# Mutational analysis of a nanobody against an archaeal SWIM-type domain

The target is a SWIM-type domain-containing protein from Candidatus Aenigmatarchaeota archaeon.

Target sequence: MLREINLKYNSRIMEKLSVEIVQKGKLLVELGKVSKDLDTEKRVYFSVEGEEEEHSVIFEKGNKEWKCDCKYNSLHNRLCSHIYACMLKEKLI

Starting nanobody, numbered sequentially rather than by an antibody scheme: QVQLQESGGGLVQAGESLRLSCAASGGSFSNYNMGWFRQAPGKEREFVASIRWNGGTAYAMDFVKGRFTISRDNSKNTLYLQMNSLKPEDTAVYYCAARDKRRTIHSEGKVDYWGQGTQVTVSS

Structure prediction before any mutation:
């Protein structure tokens, strides 16, 4: 089942999210695997613990875009569970 | 334990280019995510750019985006920073940084190994 989410902080990503991505993102927050490492004038940097490695998640404040270094996002520009977890932790969704 | 040595700094005119190198020894270079930081006089050390251990994903801060390019050559155990269109505000000591490949490297508090730094001075 796909869940459509209107993300006010990412004007370029309007997509239906799989239940798996939503559930994984919620679990990452619940297990304390999301940290905000650096909050600058133009960007916020997060680290998200994955199974094998941490992933970098970046929020660009100017254009309100989220990016992650995982393959799902970096190669295909899709909203990953790591980005979703950061949005949840920041109470944006 | 890895040891890092920067080189390639110097004095240049605004608008010119420099390429910094960071040679790694004492460990397997491919086990590290790498980054560049800089510290201007009287300022705190700040993140400039990072690149993953396998060369896949690289990030650079907005103040250098489009002008600086981070890259690595794992066969030569070397990290690079190509700095184009240099400005006087780029004047700083530039530091090479390494962290275990399972960890991110984008803030000073999250660095396992530092180089000694190389001075870059950009005159107007």
């Amino acid at each position: 089942m796909l869940r459509e989410i209107n993300l006010k902080y990412n004007s370029r990503i309007m997509e239906k999210l799989s239940v798996e991505i939503v559930q994984k993102g919620k679990l990452l927050v619940e297990l304390g695997k999301v940290s905000k490492d650096l909050d600058t004038e133009k960007r916020v940097y997060f680290s998200v613990e994955g199974e094998e490695e941490e992933h970098s998640v970046i929020f660009e404040k100017g254009n309100k875009e989220w990016k992650c270094d995982c393959k799902y996002n970096s190669l295909h520009n899709r909203l990953c569970s790591h980005i979703y977890a950061c949005m949840l932790k920041e109470k944006l969704i | 334990q890895v040891q890092l040595q920067e080189s390639g700094g110097g004095l240049v005119q605004a608008g010119e280019s420099l390429r910094l190198s960071c040679a790694a020894s004492g460990g397997s270079f491919s086990n590290y995510n790498m980054g560049w930081f800089r510290q201007a006089p009287g300022k705190e050390r700040e993140f400039v750019a990072s690149i993953r251990w396998n060369g896949g994903t690289a990030y650079a801060m907005d103040f250098v985006k489009g002008r600086f390019t981070i890259s690595r050559d794992n066969s030569k155990n070397t990290l690079y920073l190509q700095m184009n269109s240099l400005k006087p505000e780029d004047t700083a000591v530039y530091y090479c940084a390494a962290r275990d490949k399972r960890r991110t490297i984008h803030s000073e508090g999250k660095v396992d190994y530092w180089g000694q730094g190389t001075q870059v001075t950009v005159s107007s």

All structures and effects on binding described here come from computation, not from experiment.

## 1. T104L and H106W

The CDR3 mutations T104L and H106W score below the starting nanobody, which remains the template, the design that each step builds on. Binder T104 hydrogen-bonds to target S47 and, through its backbone, to E54, while resting against E54, H55 and S56. Binder H106 lies against target D37, Y45 and S56. The variant cannot be placed reliably, possibly because the larger side chains do not fit against these strands.

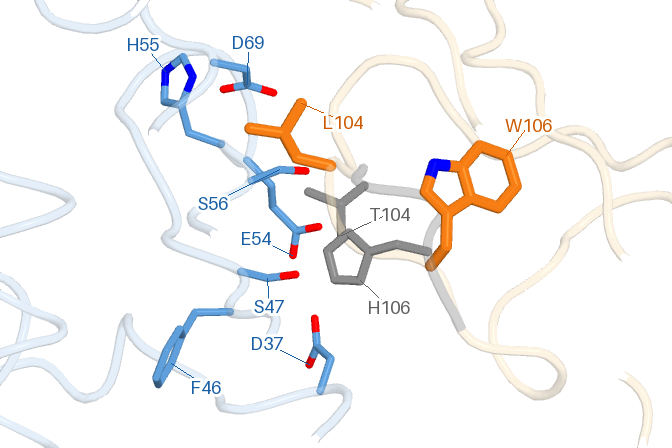
T104L and H106W laid onto the earlier pose near target D37, S47, E54 and S56, with old side chains in gray, new ones in orange and target residues in blue. In every panel, a dashed line is a polar contact in that particular model; the text goes by what most predictions agree on, which may be fewer bonds.

## 2. R52N and R103S

Combining R52N in CDR2 with R103S in CDR3 is predicted to destabilize the complex. Binder R52 forms salt bridges with target E53 and D69, and binder R103 forms one with target E54. The shorter, neutral replacements can make none of these, which may explain why no dependable pose emerges.

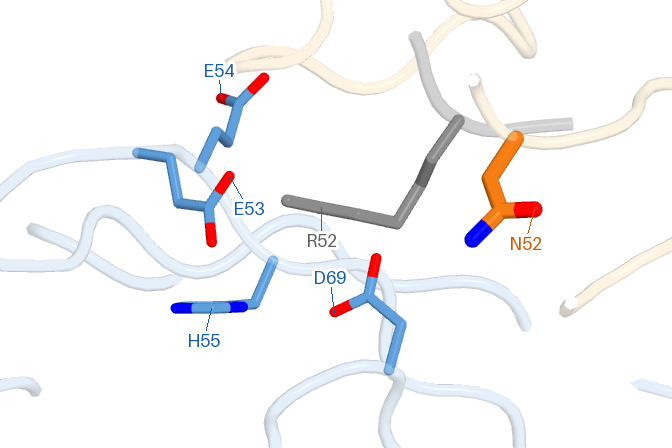
R52N with target E53, E54, H55 and D69.

## 3. Y59E and T104Y

With Y59E in CDR2 and T104Y in CDR3, the nanobody is less likely to bind, by the model. Binder Y59 leans on target I58 and D69 and hydrogen-bonds to the D69 backbone. Glutamate brings a negative charge to this acidic neighborhood, while tyrosine may overfill the space at 104. The pose becomes uncertain, and either mutation could be responsible.

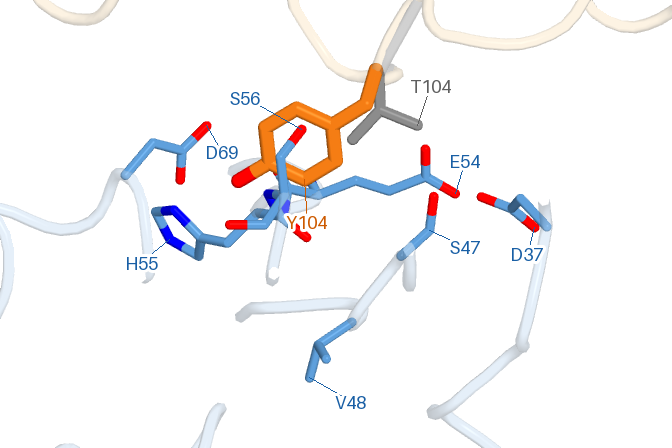
T104Y laid onto the earlier pose, near target S47, E54, H55 and S56.

## 4. T104L and H106S

Paired with H106S, T104L again comes out behind in the prediction. Serine is too small to reproduce the histidine's packing on target D37, Y45 and S56, and no reliable arrangement is found. Because both this step and step 1 contain L104, they cannot separate a poor fit of leucine from a need for histidine at 106.

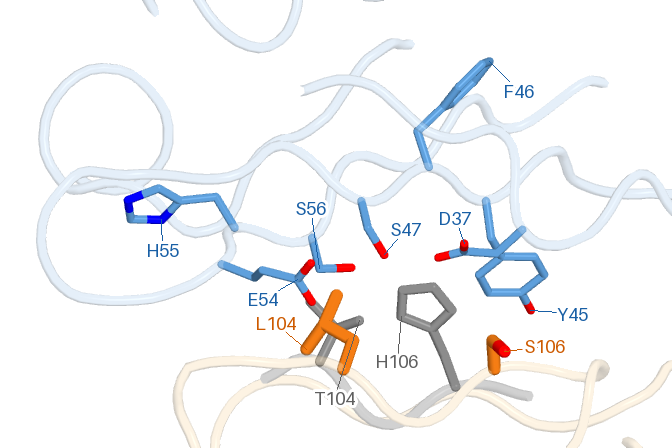
T104L and H106S with target D37, Y45, S47, E54 and S56.

## 5. T104S and S107L

The CDR3 pair T104S and S107L is predicted to diminish binding. Serine keeps the hydroxyl of T104 but lacks its methyl group, so it probably covers less of target E54, H55 and S56. Binder S107 has no steady contact to lose, although leucine adds bulk there. The model leaves the binding mode unresolved.

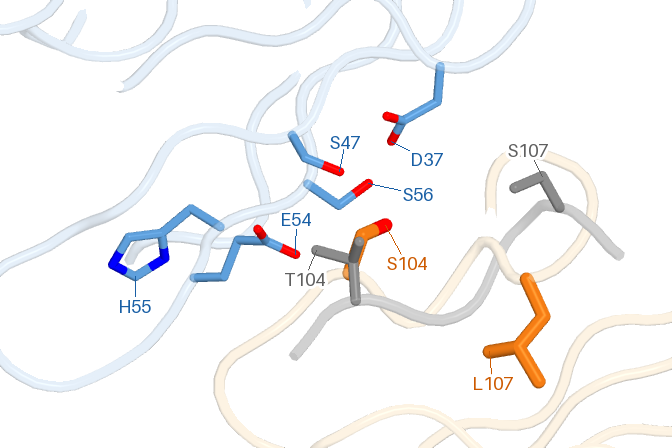
T104S and S107L with target S47, E54, H55 and S56.

## 6. R103H and T104S

A variant carrying R103H and T104S scores below the template. These neighboring CDR3 residues both engage target E54, R103 through a salt bridge and T104 through packing and a backbone hydrogen bond. A mostly uncharged histidine and a smaller serine may together loosen that hold, and the complex is no longer modelled with confidence.

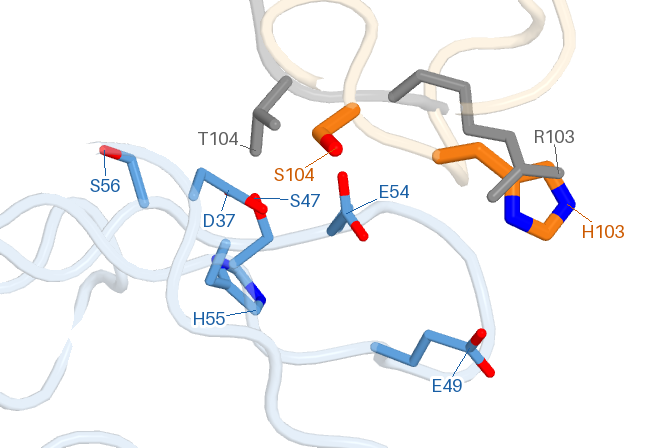
R103H and T104S with target S47, E49, E54 and H55.

## 7. R52H and T57N

Two CDR2 mutations, R52H and T57N, leave predicted binding about unchanged and are not carried forward. Binder H52 only grazes target E53, giving up the arginine's salt bridges to E53 and D69. Binder N57 hydrogen-bonds to the backbone of target D69, a residue against which threonine only packed. The new bond may offset the lost charge pairs.

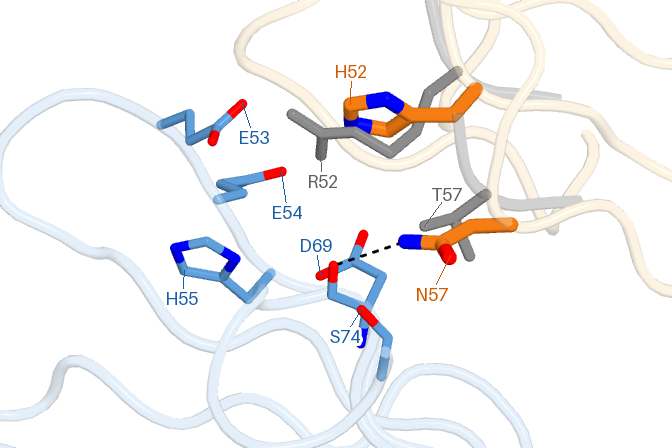
R52H and T57N with target E53, E54 and D69.

## 8. R52H and K101L

When R52H is paired with K101L in CDR3, the design comes out behind in the prediction. Binder K101 makes only glancing contact with target E53, but the two mutations remove two positive charges near that acidic loop residue, and no convincing pose remains. The contrast with step 7 could reflect the loss of lysine, the absence of N57, or both.

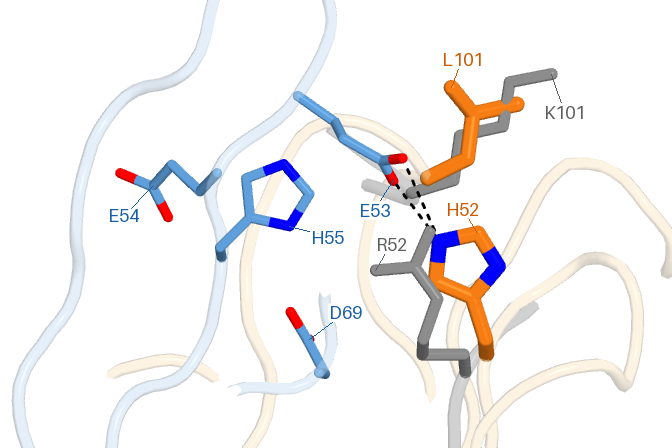
R52H and K101L with target E53, E54 and D69.

## 9. Y59N and R103H

Y59N with R103H scores level with the template, which is retained. Binder N59 still touches target I58 but releases D69, and binder H103 rests on target E54 without a salt bridge. Added packing may compensate: binder framework residues F47 and M61 reach target L38 and T40, respectively, and binder T104 settles against target S47. Since H103 is tolerated here, the result of step 6 may owe more to T104S.

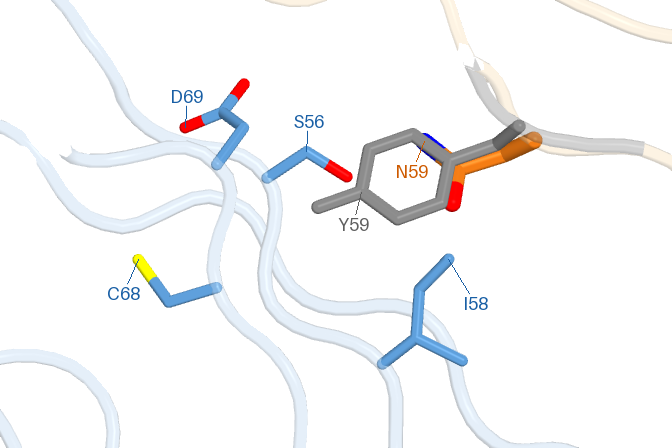
Y59N with target S56, I58, C68 and D69.

## 10. F29I and T104V

F29I in CDR1 and T104V in CDR3 are predicted to stabilize the complex, and the variant becomes the template. Binder V104 keeps the backbone hydrogen bond to target E54 and packs against S47, E54, H55 and S56, although it cannot hydrogen-bond to S47. Binder H106 gains packing on target F46 and loses it on D37, and the hydrogen bond from binder K110 to target S47 disappears.

Valine shares threonine's size and β-branched shape, unlike leucine, tyrosine and serine, suggesting that shape matters more than the hydroxyl. Binder residue 29 has no steady contact in either form, but an indirect contribution cannot be excluded.

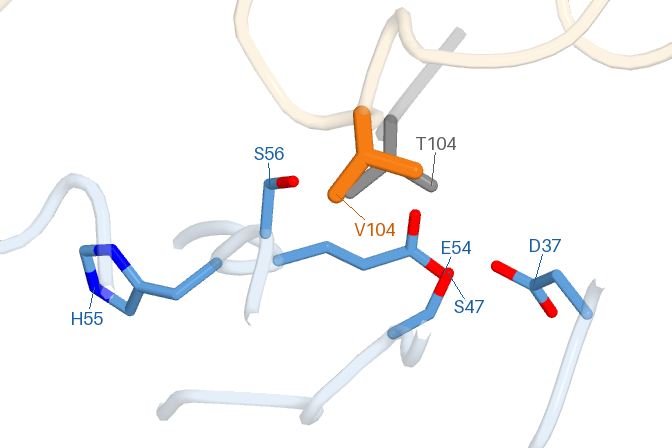
T104V with target S47, E54, H55 and S56.

## 11. G56R and S107F

Introducing G56R in CDR2 and S107F in CDR3 makes the nanobody much less likely to bind, by the model. Binder G56 and S107 only brush target L75 and L38, respectively, so little direct contact is at stake. The loss of a reliable pose more plausibly reflects crowding or loop distortion by one or both large side chains.

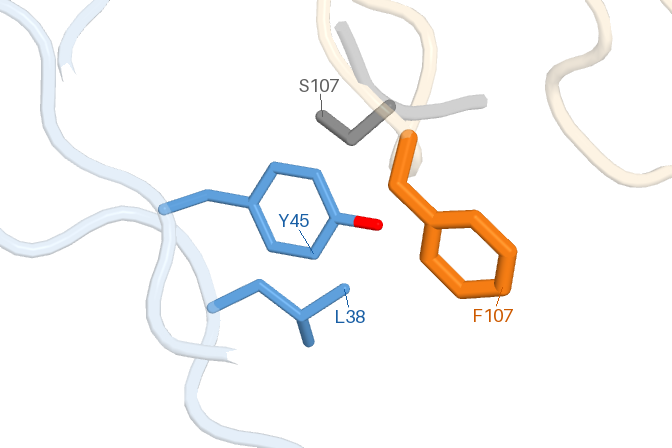
S107F with target L38 and Y45.

## 12. G56S and Y59D

The CDR2 mutations G56S and Y59D come out even in the prediction and are not adopted. Binder S56 makes no lasting contact. Binder D59 just reaches target I58, losing the tyrosine's hydrogen bond to target S56 and its packing on D69. The pose shifts, and new framework contacts may make up the difference: binder F47 meets target L38, the backbone of binder A60 hydrogen-bonds to target R43, and binder D62 lies against target K42.

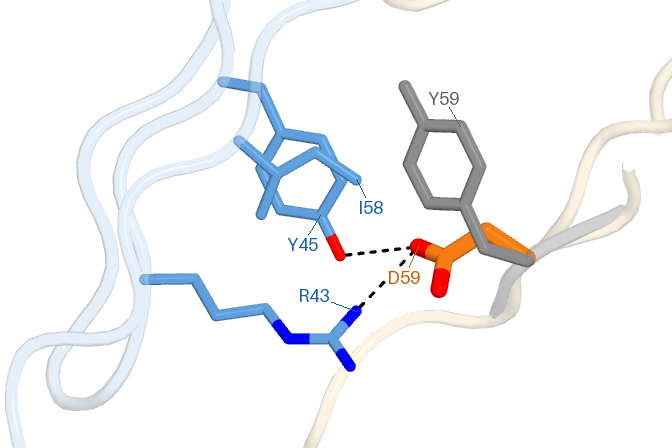
Y59D with target R43, Y45 and I58, with the old binder laid onto the new pose.

## 13. R52Y and R103N

Together, R52Y and R103N score far below the template. The mutations remove the salt bridges from binder R52 to target E53 and D69 and from binder R103 to target E54, and the model finds no trustworthy pose. Each arginine is replaced separately without a net penalty in steps 7 and 9, so this result and step 2 suggest that losing both is harder to absorb.

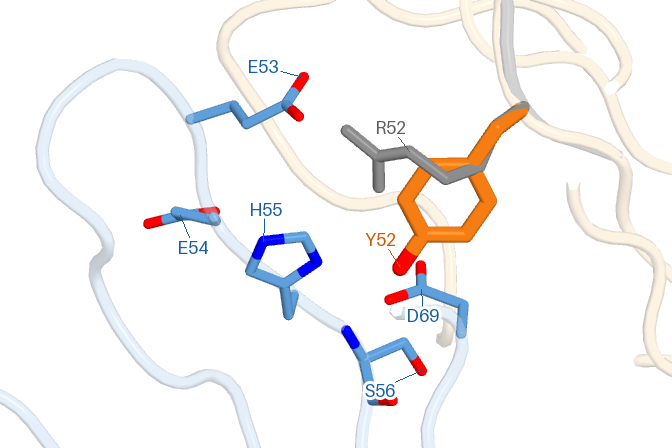
R52Y laid onto the earlier pose, near target E53, E54 and D69.

## 14. R103P and S107P

Two CDR3 prolines, R103P and S107P, are predicted to diminish binding sharply. P103 removes a salt bridge to target E54 and restricts the backbone between binder R102 and V104, both of which make main-chain hydrogen bonds to that residue. P107 replaces a serine that scarcely reaches target L38. The pose is poorly defined, and this pair alone does not show which proline is responsible.

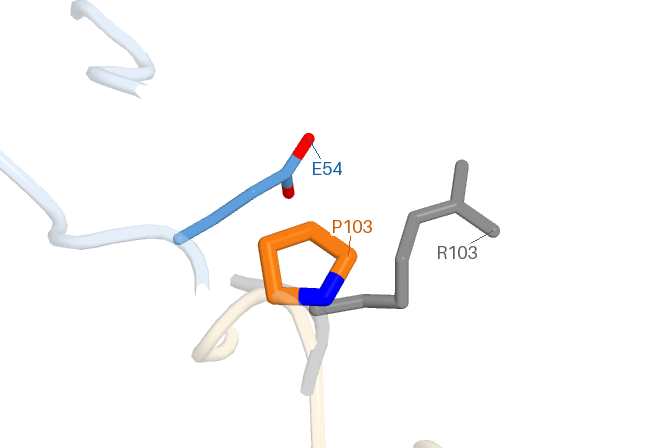
R103P laid onto the earlier pose, beside target E54.

## 15. G56T and H106L

G56T combined with H106L comes out far behind in the prediction. In the template, binder H106 hydrogen-bonds to target D37 and S56 and packs on Y45, F46 and S56. Leucine offers a nonpolar surface but neither hydrogen bond, a plausible reason that no credible complex is obtained. Binder T56 may also contribute, since a β-branched residue restricts a backbone that glycine leaves flexible.

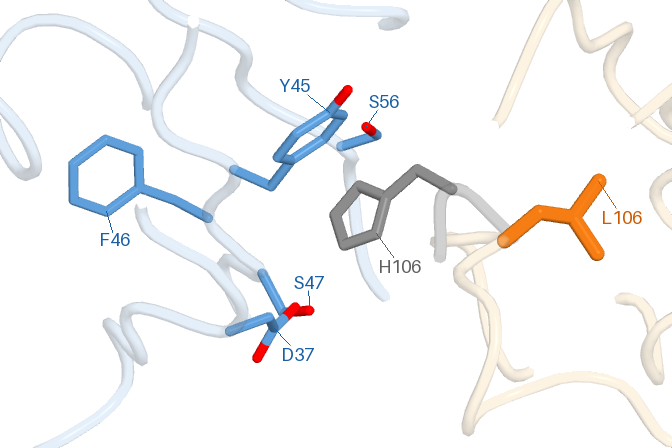
H106L laid onto the earlier pose, near target D37, Y45, F46 and S56.

## 16. S107P and E108G

The adjacent CDR3 mutations S107P and E108G are predicted to boost binding substantially, and both enter the template. Binder P107 packs on the ring of target Y45. Binder G108 lightly touches target D37 and L38, whereas the glutamate had no steady contact. Binder H106 adds a hydrogen bond to target S47, and framework D62 forms salt bridges with target K42 and R43, while binder M61 loses its packing on target R43, Y45 and I58.

Proline may fix a useful bend in the loop, with glycine permitting the turn and removing a negative charge near target D37. Their shares cannot be separated, but the result points to R103P as the likelier liability in step 14.

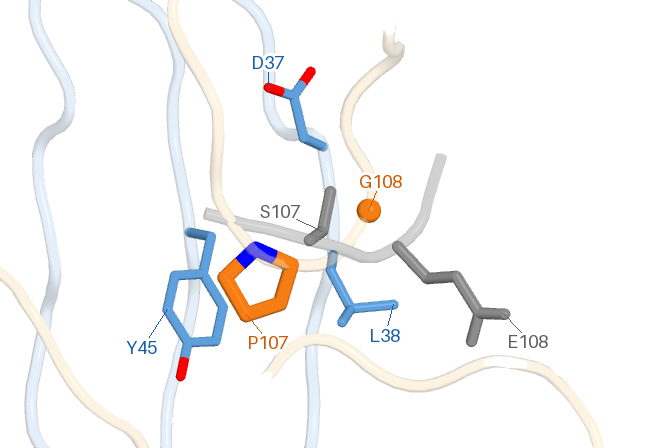
S107P and E108G with target D37, L38 and Y45.

## 17. H106Y and P107L

The double mutation H106Y and P107L is predicted to destabilize the complex severely. Tyrosine is probably too long to reproduce the histidine's hydrogen bonds to target D37, S47 and S56. Leucine lacks the compact ring that rests on target Y45 and constrains the loop. Either change could account for the absence of a well-defined pose.

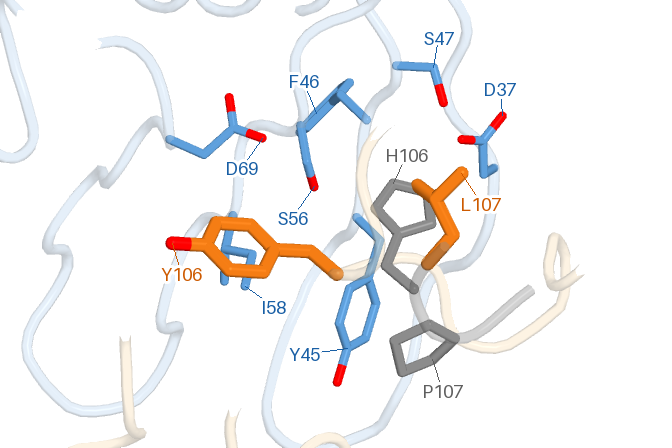
H106Y and P107L with target D37, Y45, F46, S47 and S56.

## 18. A58I and V111P

With A58I in CDR2 and V111P in CDR3, the design scores above the template and replaces it. Neither position makes steady target contact before or after, so local contacts do not explain the gain. An effect on loop conformation is possible. Binder R103 gains a salt bridge to target E49, and binder Y59 now hydrogen-bonds to target D69 and packs on target S56 instead of I58. Binder V104 loses its packing on target H55 and S56.

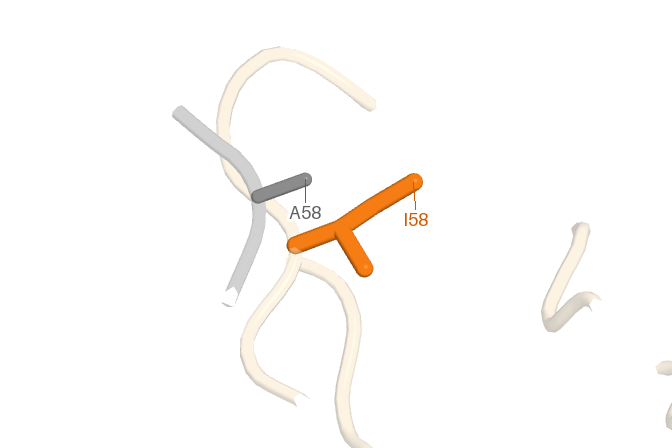
A58I, with no target residue close enough to be drawn.

## Final design and target preferences

The best design is that of step 18, which carries F29I, A58I, T104V, S107P, E108G and V111P. It scores far above the starting nanobody, and its interface is predicted with confidence.

Final sequence: QVQLQESGGGLVQAGESLRLSCAASGGSISNYNMGWFRQAPGKEREFVASIRWNGGTIYAMDFVKGRFTISRDNSKNTLYLQMNSLKPEDTAVYYCAARDKRRVIHPGGKPDYWGQGTQVTVSS

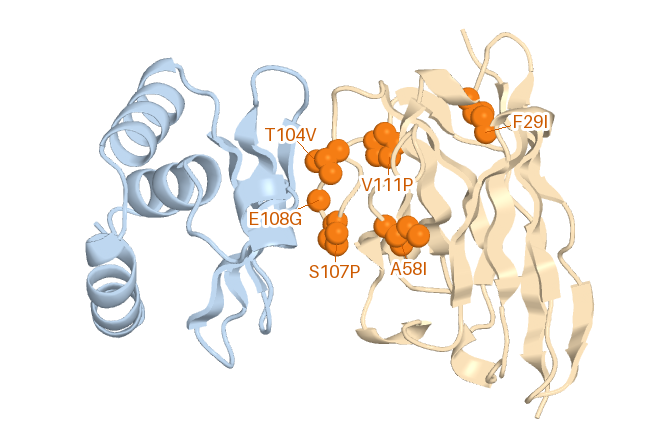
The final complex, with the target in pale blue, the binder in pale orange and side chains that differ from the start as orange spheres.

The predictions favor positive charge facing the target's acidic residues. Binder R52 pairs with target E53 and D69, R99 with E54, and R103 with E49 and E54, while the backbones of binder R102 and V104 hydrogen-bond to E54. At the target's basic K42 and R43, the preference reverses, and binder D62 supplies the negative charge. Binder Y59 packs on target S56 and D69, although asparagine or aspartate is tolerated there in some combinations.

Along the target's strands, the model favors a small β-branched residue such as valine at binder position 104. It favors histidine at 106, which both hydrogen-bonds to target D37, S47 and S56 and packs on Y45 and F46. Proline at binder 107, followed by glycine, suits the surface of target Y45.

Because every mutation is tested in a pair, the liabilities are inferred. The predictions disfavor replacing both R52 and R103, placing proline at 103, using leucine, tyrosine or serine at 104, substituting H106, and putting leucine or phenylalanine at 107 or residues larger than serine at binder position 56.